The surface that this binder covers on its target, a DUF493 domain-containing protein from the FCB group, is formed mainly by strands, with a loop and helices at its margins. Hydrophobic side chains lie there among polar and basic ones. All structures and binding outcomes below come from computation, not measurement.

The target sequence is MQLDPNSTKDFFMIEGPSEIEYPCLWNFKIIGREEEHMRRAIAKIVGNSDYTLTFSNQSRHGKYRSLNLDMVVLDESHRLNIYEALRHHRSIQIVL

The starting binder, a helical miniprotein of 76 residues, is RSSFEDELERLIEFLEIAQEMKDKELIREGIERVEQIIKGVEDPRDEEYYKAFKKLLGRFEALLEKIEEEEEEEEE

This is the structural model for those sequences.
Amino acid sequence: MQLDPNSTKDFFMIEGPSEIEYPCLWNFKIIGREEEHMRRAIAKIVGNSDYTLTFSNQSRHGKYRSLNLDMVVLDESHRLNIYEALRHHRSIQIVL
Amino acid sequence: RSSFEDELERLIEFLEIAQEMKDKELIREGIERVEQIIKGVEDPRDEEYYKAFKKLLGRFEALLEKIEEEEEEEEE
């Protein structure tokens, strides 16, 4: 779930009934224009943590592609820190 | 006000990406985002932004419906 600091309505949807048990395997969907640049950005952001990065989909004209980042997240802070770093990287257009 | 202009530019790009990818998850997120922004447009001076966001919401919704129709036809 993506948090928007300027919207309080998003906030009360975070606390669904299920409790996430950490550490756990998490999937981030990452969209960008240049796969090699995206892979380098992700490697730098994830650092020494083990992860799997697999191609998922490409737009019809090849302008955009999506990668699945699967990694173990240790707690909520770790998950959100990775998310924010990905979201703000110039090589990454969208993170889900 | 300049915040609305920035949000509109971001959402137009987001729609372009979602359309190119034909990705329903992206489209649904775009819909939620636009709906939240529309609720925050309260100043009469921002009426043109409100209309622009309403039009953009319609584009996201139409794209989602088109993709869902195409998937149903392919499954038959």
């Amino acid at each position: 779930m993506q948090l928007d600091p300027n919207s309080t309505k998003d906030f009360f949807m975070i606390e669904g009934p299920s409790e996430i048990e950490y550490p756990c395997l998490w999937n981030f969907k990452i969209i960008g224009r240049e796969e090699e640049h995206m892979r380098r950005a992700i490697a730098k952001i994830v650092g020494n943590s083990d992860y799997t990065l697999t191609f998922s989909n490409q737009s019809r004209h090849g302008k955009y592609r999506s990668l699945n980042l699967d990694m173990v997240v240790l707690d909520e802070s770790h998950r959100l820190n990775i998310y924010e770093a990905l979201r703000h990287h110039r090589s990454i257009q969208i993170v889900l | 006000r300049s915040s609305f202009e920035d949000e509109l530019e971001r959402l137009i790009e987001f729609l372009e990406i979602a359309q190119e990818m034909k990705d329903k998850e992206l489209i649904r997120e775009g819909i939620e985002r636009v709906e939240q922004i529309i609720k925050g447009v309260e100043d009469p001076r921002d009426e043109e932004y409100y209309k622009a966001f309403k039009k953009l919401l319609g584009r996201f919704e139409a794209l989602l419906e088109k993709i869902e129709e195409e998937e149903e036809e392919e499954e038959e």

The binder meets the target through its first two helices and the loop between them. Each variant is made from, and compared with, the incumbent, the best design so far.

The first variant combines L26A, E29R and R33V. Binder Leu26 rests against target Ile31, Ile94 and Leu96, Glu29 grazes Leu96, and the binder's Arg33 has no steady contact. Predicted affinity is similar to the incumbent's. In a shifted pose, Ala26 meets target Lys29, Val33 meets Leu96, and Arg29 hydrogen bonds to Asn27 and the Leu96 backbone. These gains may offset the lost leucine packing, and the starting design remains the incumbent.

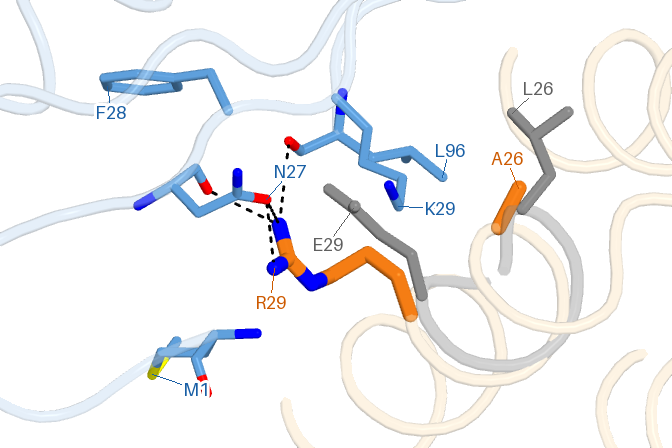
E29R and L26A near target Asn27, Lys29 and Leu96, with the old binder laid onto the new pose, old side chains gray, new ones orange and target residues blue. In every panel, a dashed line is a polar contact in that particular model; the description keeps to bonds found in a majority of the models.

Next come F14Y, E25D and Q36L. Binder Phe14 touches target Ile94, Glu25 forms a salt bridge with target Lys29 and touches Leu96, and Gln36 has no lasting partner. The binder is predicted to hold on about as tightly as the incumbent does. Tyr14 keeps the packing and Asp25 the salt bridge, so the chemistry is largely conserved.

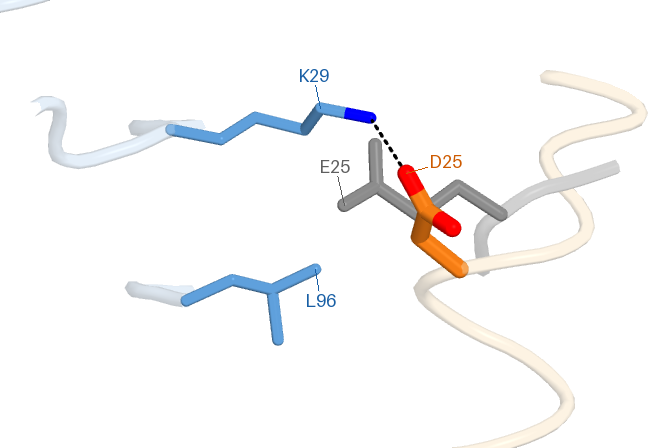
E25D beside target Lys29 and Leu96.

Another variant pairs E25D with E20A, replacing a binder glutamate that hydrogen bonds to target His61 and lies against Tyr64. The modelled interface becomes neither stronger nor weaker. Ala20 still reaches Tyr64, while Asp25 only brushes target Lys29 and Leu96, suggesting that neither the hydrogen bond nor the salt bridge is essential.

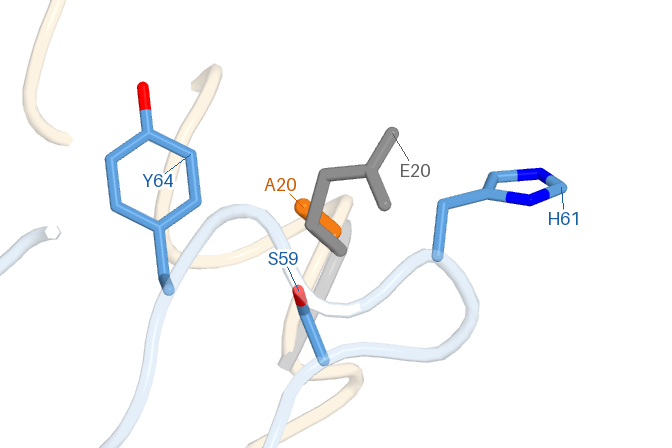
E20A beside target Ser59, His61 and Tyr64.

S3I changes a binder serine with no steady contact, and the accompanying L26A shortens the leucine that meets target Ile31, Ile94 and Leu96. Predicted affinity goes down, and the binder cannot be placed reliably. The leucine's packing may be missed when nothing nearby compensates, although neither change is isolated.

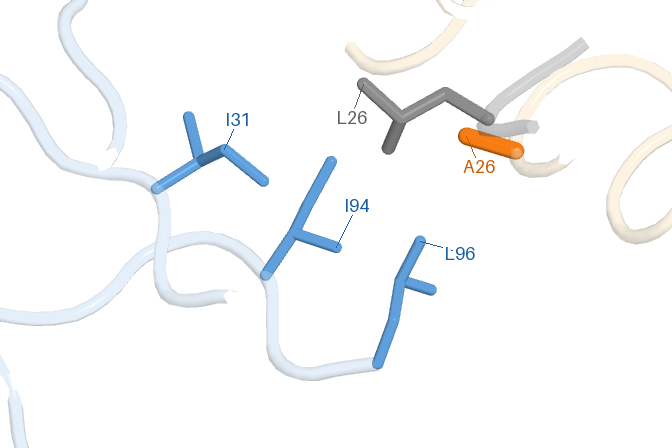
L26A near target Ile31, Ile94 and Leu96, overlaid on the earlier pose.

I17S, D23E and E29H are modelled together. Binder Ile17 sits against target Tyr64, Gln93 and Ile94, Asp23 pairs with target Lys29, and Glu29 skims Leu96. The changes appear to impair predicted binding, leaving the pose uncertain. A small, polar serine plausibly suits the hydrophobic site poorly, but the other changes may contribute.

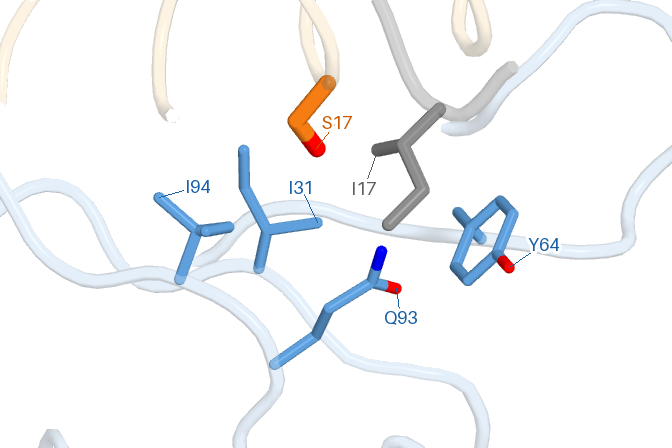
I17S among target Ile31, Tyr64, Gln93 and Ile94.

In the variant with E13Q, M21S and K22E, the binder gives up a glutamate paired with target Arg33, a methionine spanning Asn57, Gln58, Ser59, Tyr64 and Arg65, and a lysine near the like-charged Arg60. Computed affinity is lower, and no dependable pose emerges. Serine is probably too small for the methionine's site, though the lost salt bridge could also matter.

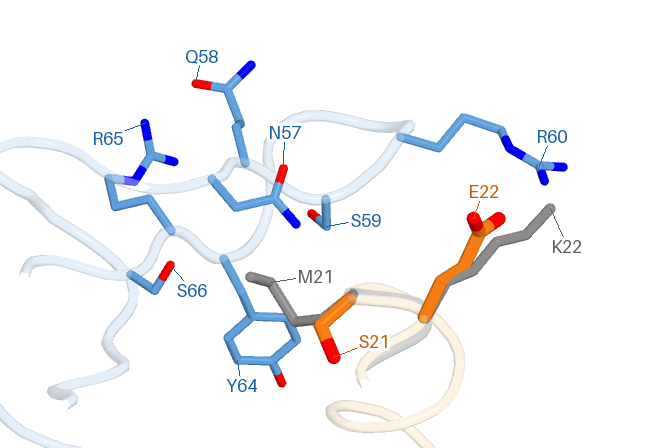
M21S and K22E near target Asn57 to Arg60 and Tyr64 to Ser66, overlaid on the earlier pose.

E20K reverses the binder charge beside target His61 and Tyr64, while K39F alters a lysine with no persistent contact. The binder is expected to hold on more loosely than the incumbent does, and its placement is unresolved. Since alanine is tolerated at position 20, repulsion from target Arg60 and Lys63 is a likelier cause than the missing hydrogen bond, with K39F's share unknown.

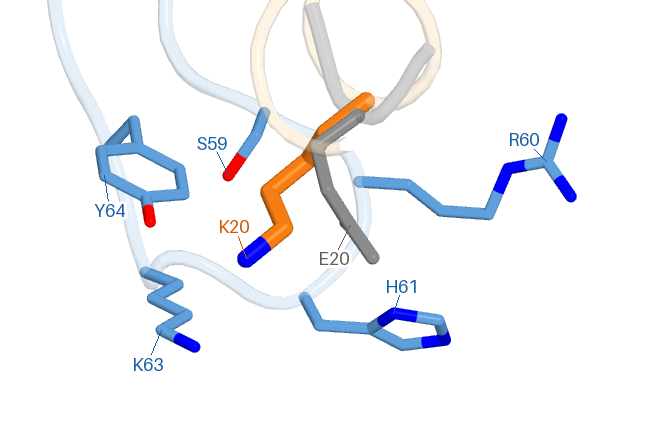
E20K near target Arg60, His61, Lys63 and Tyr64, overlaid on the earlier pose.

R33V and F60L replace residues in the binder's second and third helices, neither in steady contact with the target. The predicted interface becomes stronger, and this variant takes over as the incumbent. Val33 only grazes target Leu96 and Leu60 has no steady contact, so direct interactions explain little. The pose shifts, however, extending binder Phe14 to target Ile31 and Leu96 and bringing Glu13 against Ile94. This packing may outweigh the loss of the salt bridges from Asp23 and Glu25 to target Lys29.

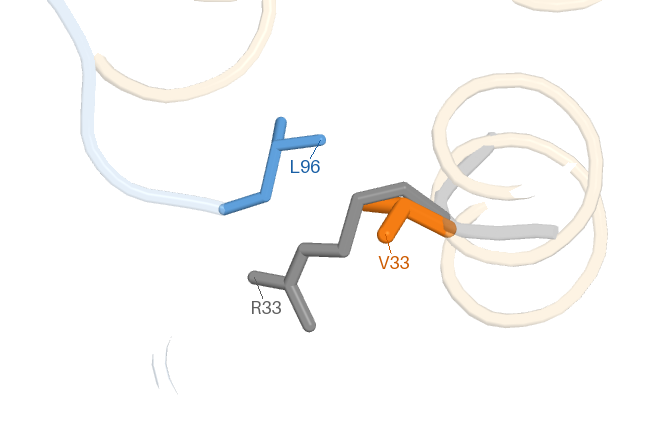
R33V beside target Leu96, with the old binder laid onto the new pose.

The next pair is F14A and M21L. Binder Phe14 now covers target Ile31, Ile94 and Leu96, and Met21 still lies between the Asn57 and Tyr64 segments. Predicted affinity falls sharply, with no trustworthy pose. Removing the aromatic ring is the more drastic change and probably leaves the hydrophobic patch uncovered.

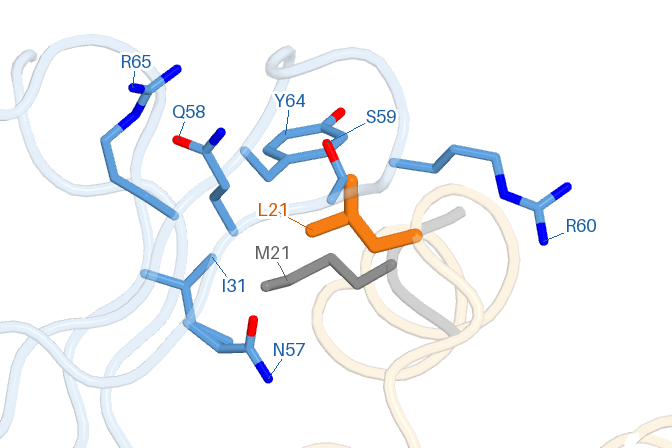
M21L near target Ile31, Asn57, Tyr64 and Arg65, overlaid on the earlier pose.

D6E, R10K and E20K all fall in the binder's first helix. Asp6 pairs with target Arg87, Arg10 hydrogen bonds to Tyr83 and the Val95 backbone, and Glu20 touches Tyr64. In the model, the changes greatly impair binding and leave the arrangement in doubt. Lysine may not reproduce arginine's hydrogen bonds, and Lys20 again brings positive charge toward a basic target loop.

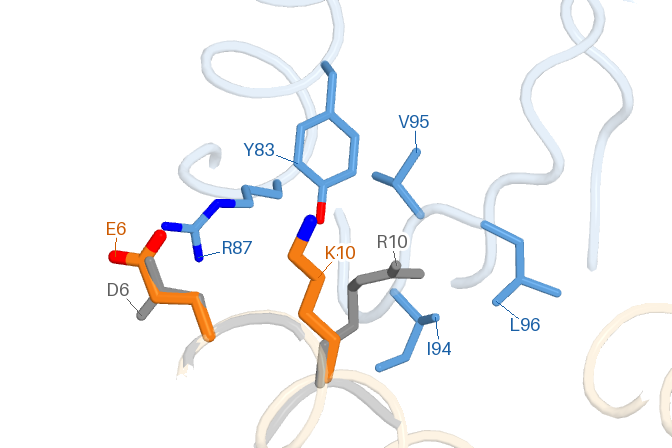
R10K and D6E near target Tyr83, Arg87 and Val95, overlaid on the earlier pose.

M21L is then combined with E29K. Binder Met21 occupies its site by target Tyr64, and Glu29 now forms a salt bridge with target Lys29. Predicted affinity is higher, making this the incumbent. In the shifted pose, Leu21 keeps most of the methionine's contacts, reaches Ile31 and forms a backbone hydrogen bond with Asn57. Binder Lys29 hydrogen bonds to the backbone of target Asn27 and Leu96, while Asp23 trades a hydrogen bond with Asn57 for bonds with Ser56 and Ser66. Either change could drive the gain, but leucine's fit here points to F14A in the earlier loss.

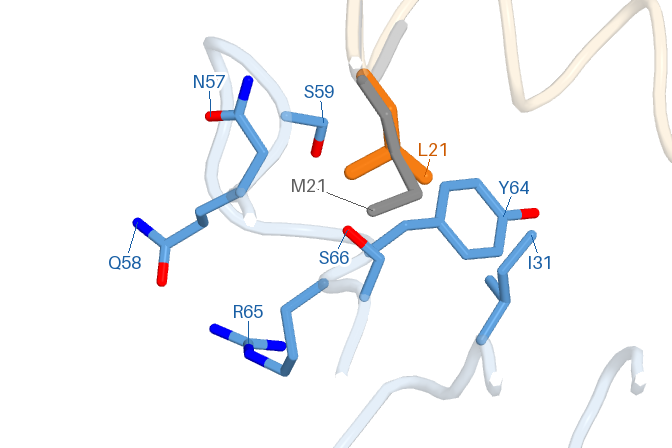
M21L among target Ile31, Asn57, Tyr64 and Arg65, with the old binder laid onto the new pose.

D6Q, L26A and E69A follow. Binder Leu26 now touches target Lys29 and Ile31, whereas Asp6 and Glu69 have no stable partners. The binder is predicted to hold on more tightly, and all three changes are carried forward. Ala26 retains contact with target Lys29, and a shift in pose restores the Asp23 salt bridge and adds a hydrogen bond from binder Lys29 to Asn27. Alanine may be acceptable when a long basic residue at position 29 provides another anchor, as in the first variant.

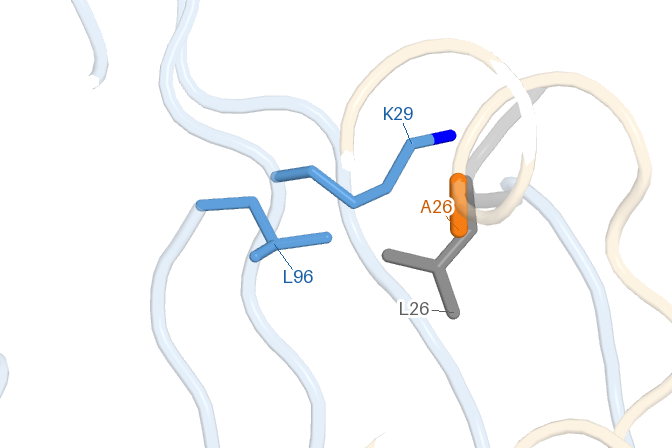
L26A near target Lys29 and Leu96, with the old binder laid onto the new pose.

K22R, E25D and E75A affect peripheral positions. Binder Lys22 brushes target Asn57, Glu25 brushes target Lys29 and Asn68, and Glu75 makes no steady contact. Computed affinity holds steady, and the incumbent stays. The pose shifts and Arg22 makes a backbone hydrogen bond with Asn57, which needs no particular side chain, while Asp25 remains marginal.

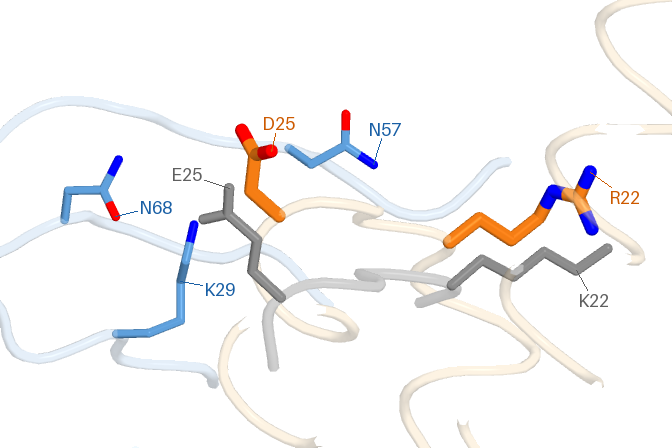
K22R and E25D near target Lys29, Asn57 and Asn68.

R10E comes with D23T. Binder Arg10 lies against the like-charged target Arg87, while Asp23 pairs with target Lys29, hydrogen bonds to Ser56 and Ser66, and touches Asn57. The changes appear to damage predicted binding severely, and the binder finds no clear position. Glutamate might seem a good partner for Arg87, but any benefit is probably outweighed by losing the aspartate's network or the arginine's contacts.

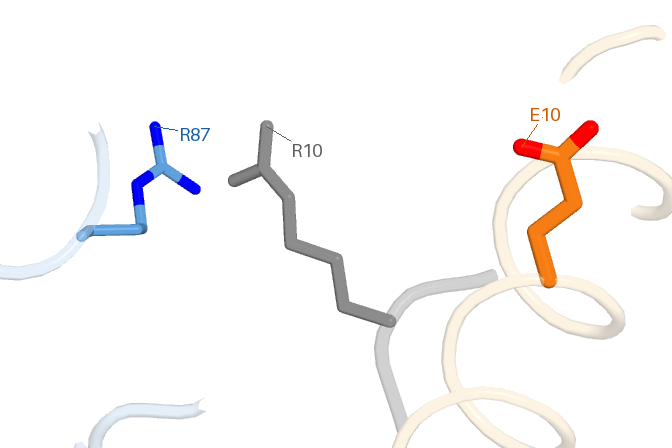
R10E beside target Arg87, overlaid on the earlier pose.

S3I, I37W and E74R replace binder residues that all lack steady target contacts. Predicted affinity is higher, and the variant becomes the incumbent. Trp37 settles against target Phe11, Ile3 grazes Thr8, and Arg74 stays out of steady contact. The large ring plausibly extends the hydrophobic interface to a target helix, although its effect is not isolated.

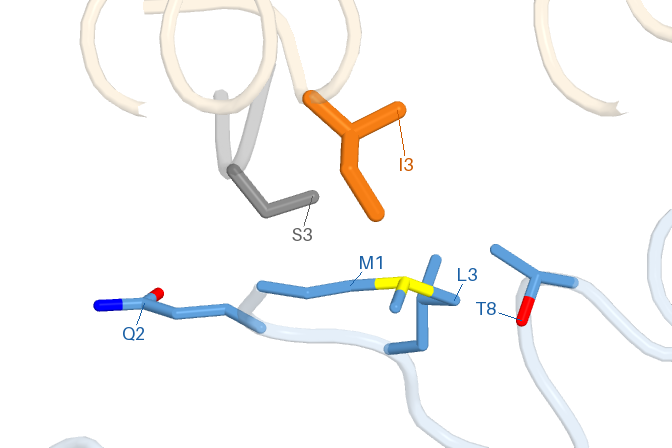
S3I near target Met1, Gln2, Leu3 and Thr8.

E25Y and K29E alter the binder's second helix, where Glu25 skims target Lys29 and the binder's own Lys29 hydrogen bonds to Asn27 and the Leu96 backbone. The binder is expected to hold on far more loosely. Tyr25 is equally marginal, while Glu29 touches Leu96 without the hydrogen bonds, and the Asp23 salt bridge disappears. The likely reason is that glutamate cannot donate hydrogen bonds to backbone oxygens.

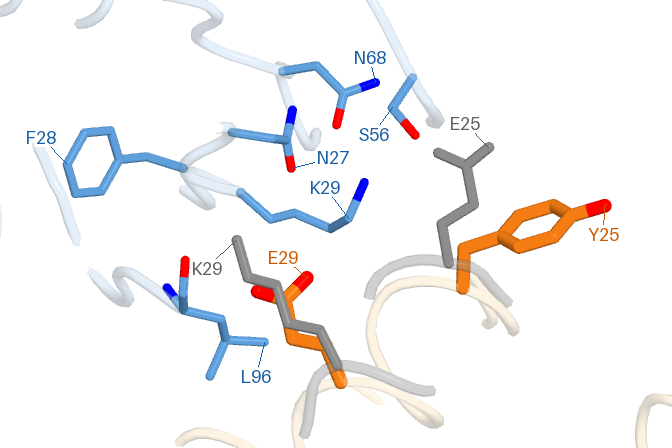
K29E and E25Y near target Asn27, Lys29, Asn68 and Leu96.

D23N and K29Y replace the binder aspartate engaging target Lys29, Ser56 and Ser66 and the binder lysine bonded to Asn27 and Leu96. The modelled interface becomes much weaker, with no credible pose. Asparagine cannot form the salt bridge and tyrosine lacks lysine's flexible, charged tip, so both anchors may suffer.

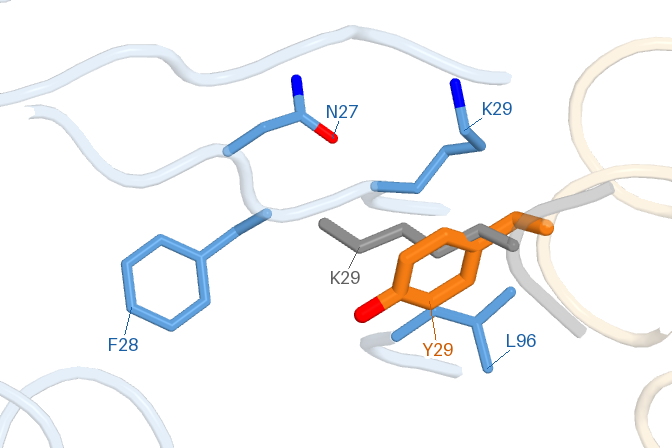
K29Y beside target Asn27, Phe28, Lys29 and Leu96.

F14Y and K29T change the binder ring covering target Ile31, Ile94 and Leu96 and, again, the lysine bonded to Asn27 and Leu96. Predicted affinity drops steeply. Tyr14 preserves the packing and adds target Lys29, but Thr29 keeps only nonpolar contact with Leu96, and in the shifted pose binder Glu13 and Ile17 both lose Gln93. Because tyrosine was tolerated earlier, threonine's short reach is the likelier cause.

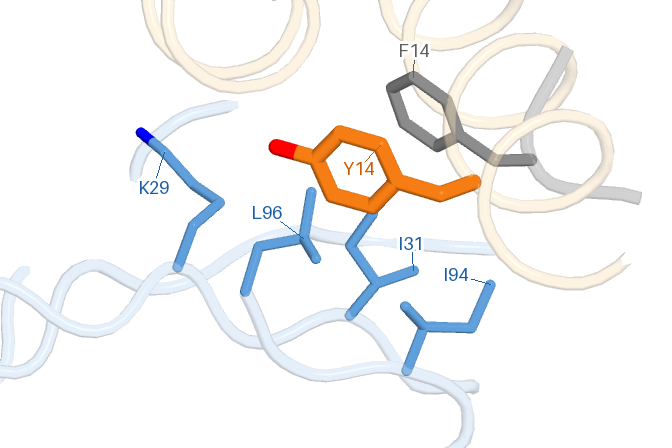
F14Y among target Lys29, Ile31, Ile94 and Leu96.

The best design overall carries S3I, D6Q, M21L, L26A, E29K, R33V, I37W, F60L, E69A and E74R. It is predicted to bind far better than the starting design, through a confidently modelled interface.

Its sequence is RSIFEQELERLIEFLEIAQELKDKEAIRKGIEVVEQWIKGVEDPRDEEYYKAFKKLLGRLEALLEKIEAEEEEREE

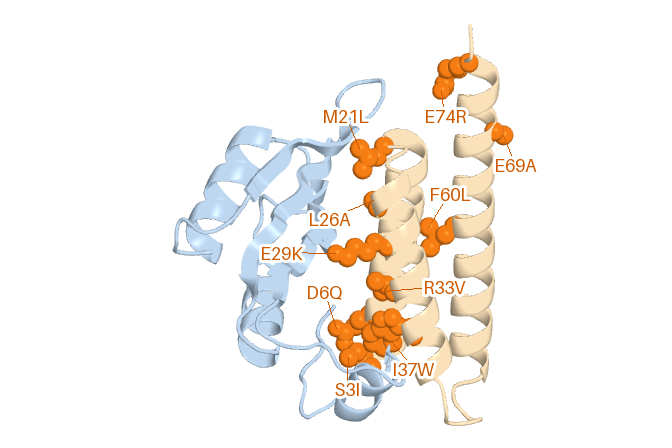
The final complex, with the target pale blue, the binder pale orange and side chains that differ from the start as orange spheres.

Since changes always come in groups, preferences at single positions remain inferences. The predictions favor a hydrophobic center, with an aromatic ring at binder position 14 over target Ile31, Ile94 and Leu96, and isoleucine at 17 and leucine at 21 against Tyr64 and its neighbors. Around it they favor aspartate at 23 for target Lys29, Ser56 and Ser66, and a long, positively charged hydrogen bond donor at 29 for Asn27 and the Leu96 backbone. Arginine at 10, near the Val95 backbone, and tryptophan at 37, against Phe11, complete the edges. Alanine at 26 is acceptable alongside a basic residue at 29, and position 25 tolerates either acidic residue. The predictions argue against small side chains at 14, 17 or 21, lysine at 20, loss of the charge at 23, and acidic, short or aromatic replacements for the binder's Lys29.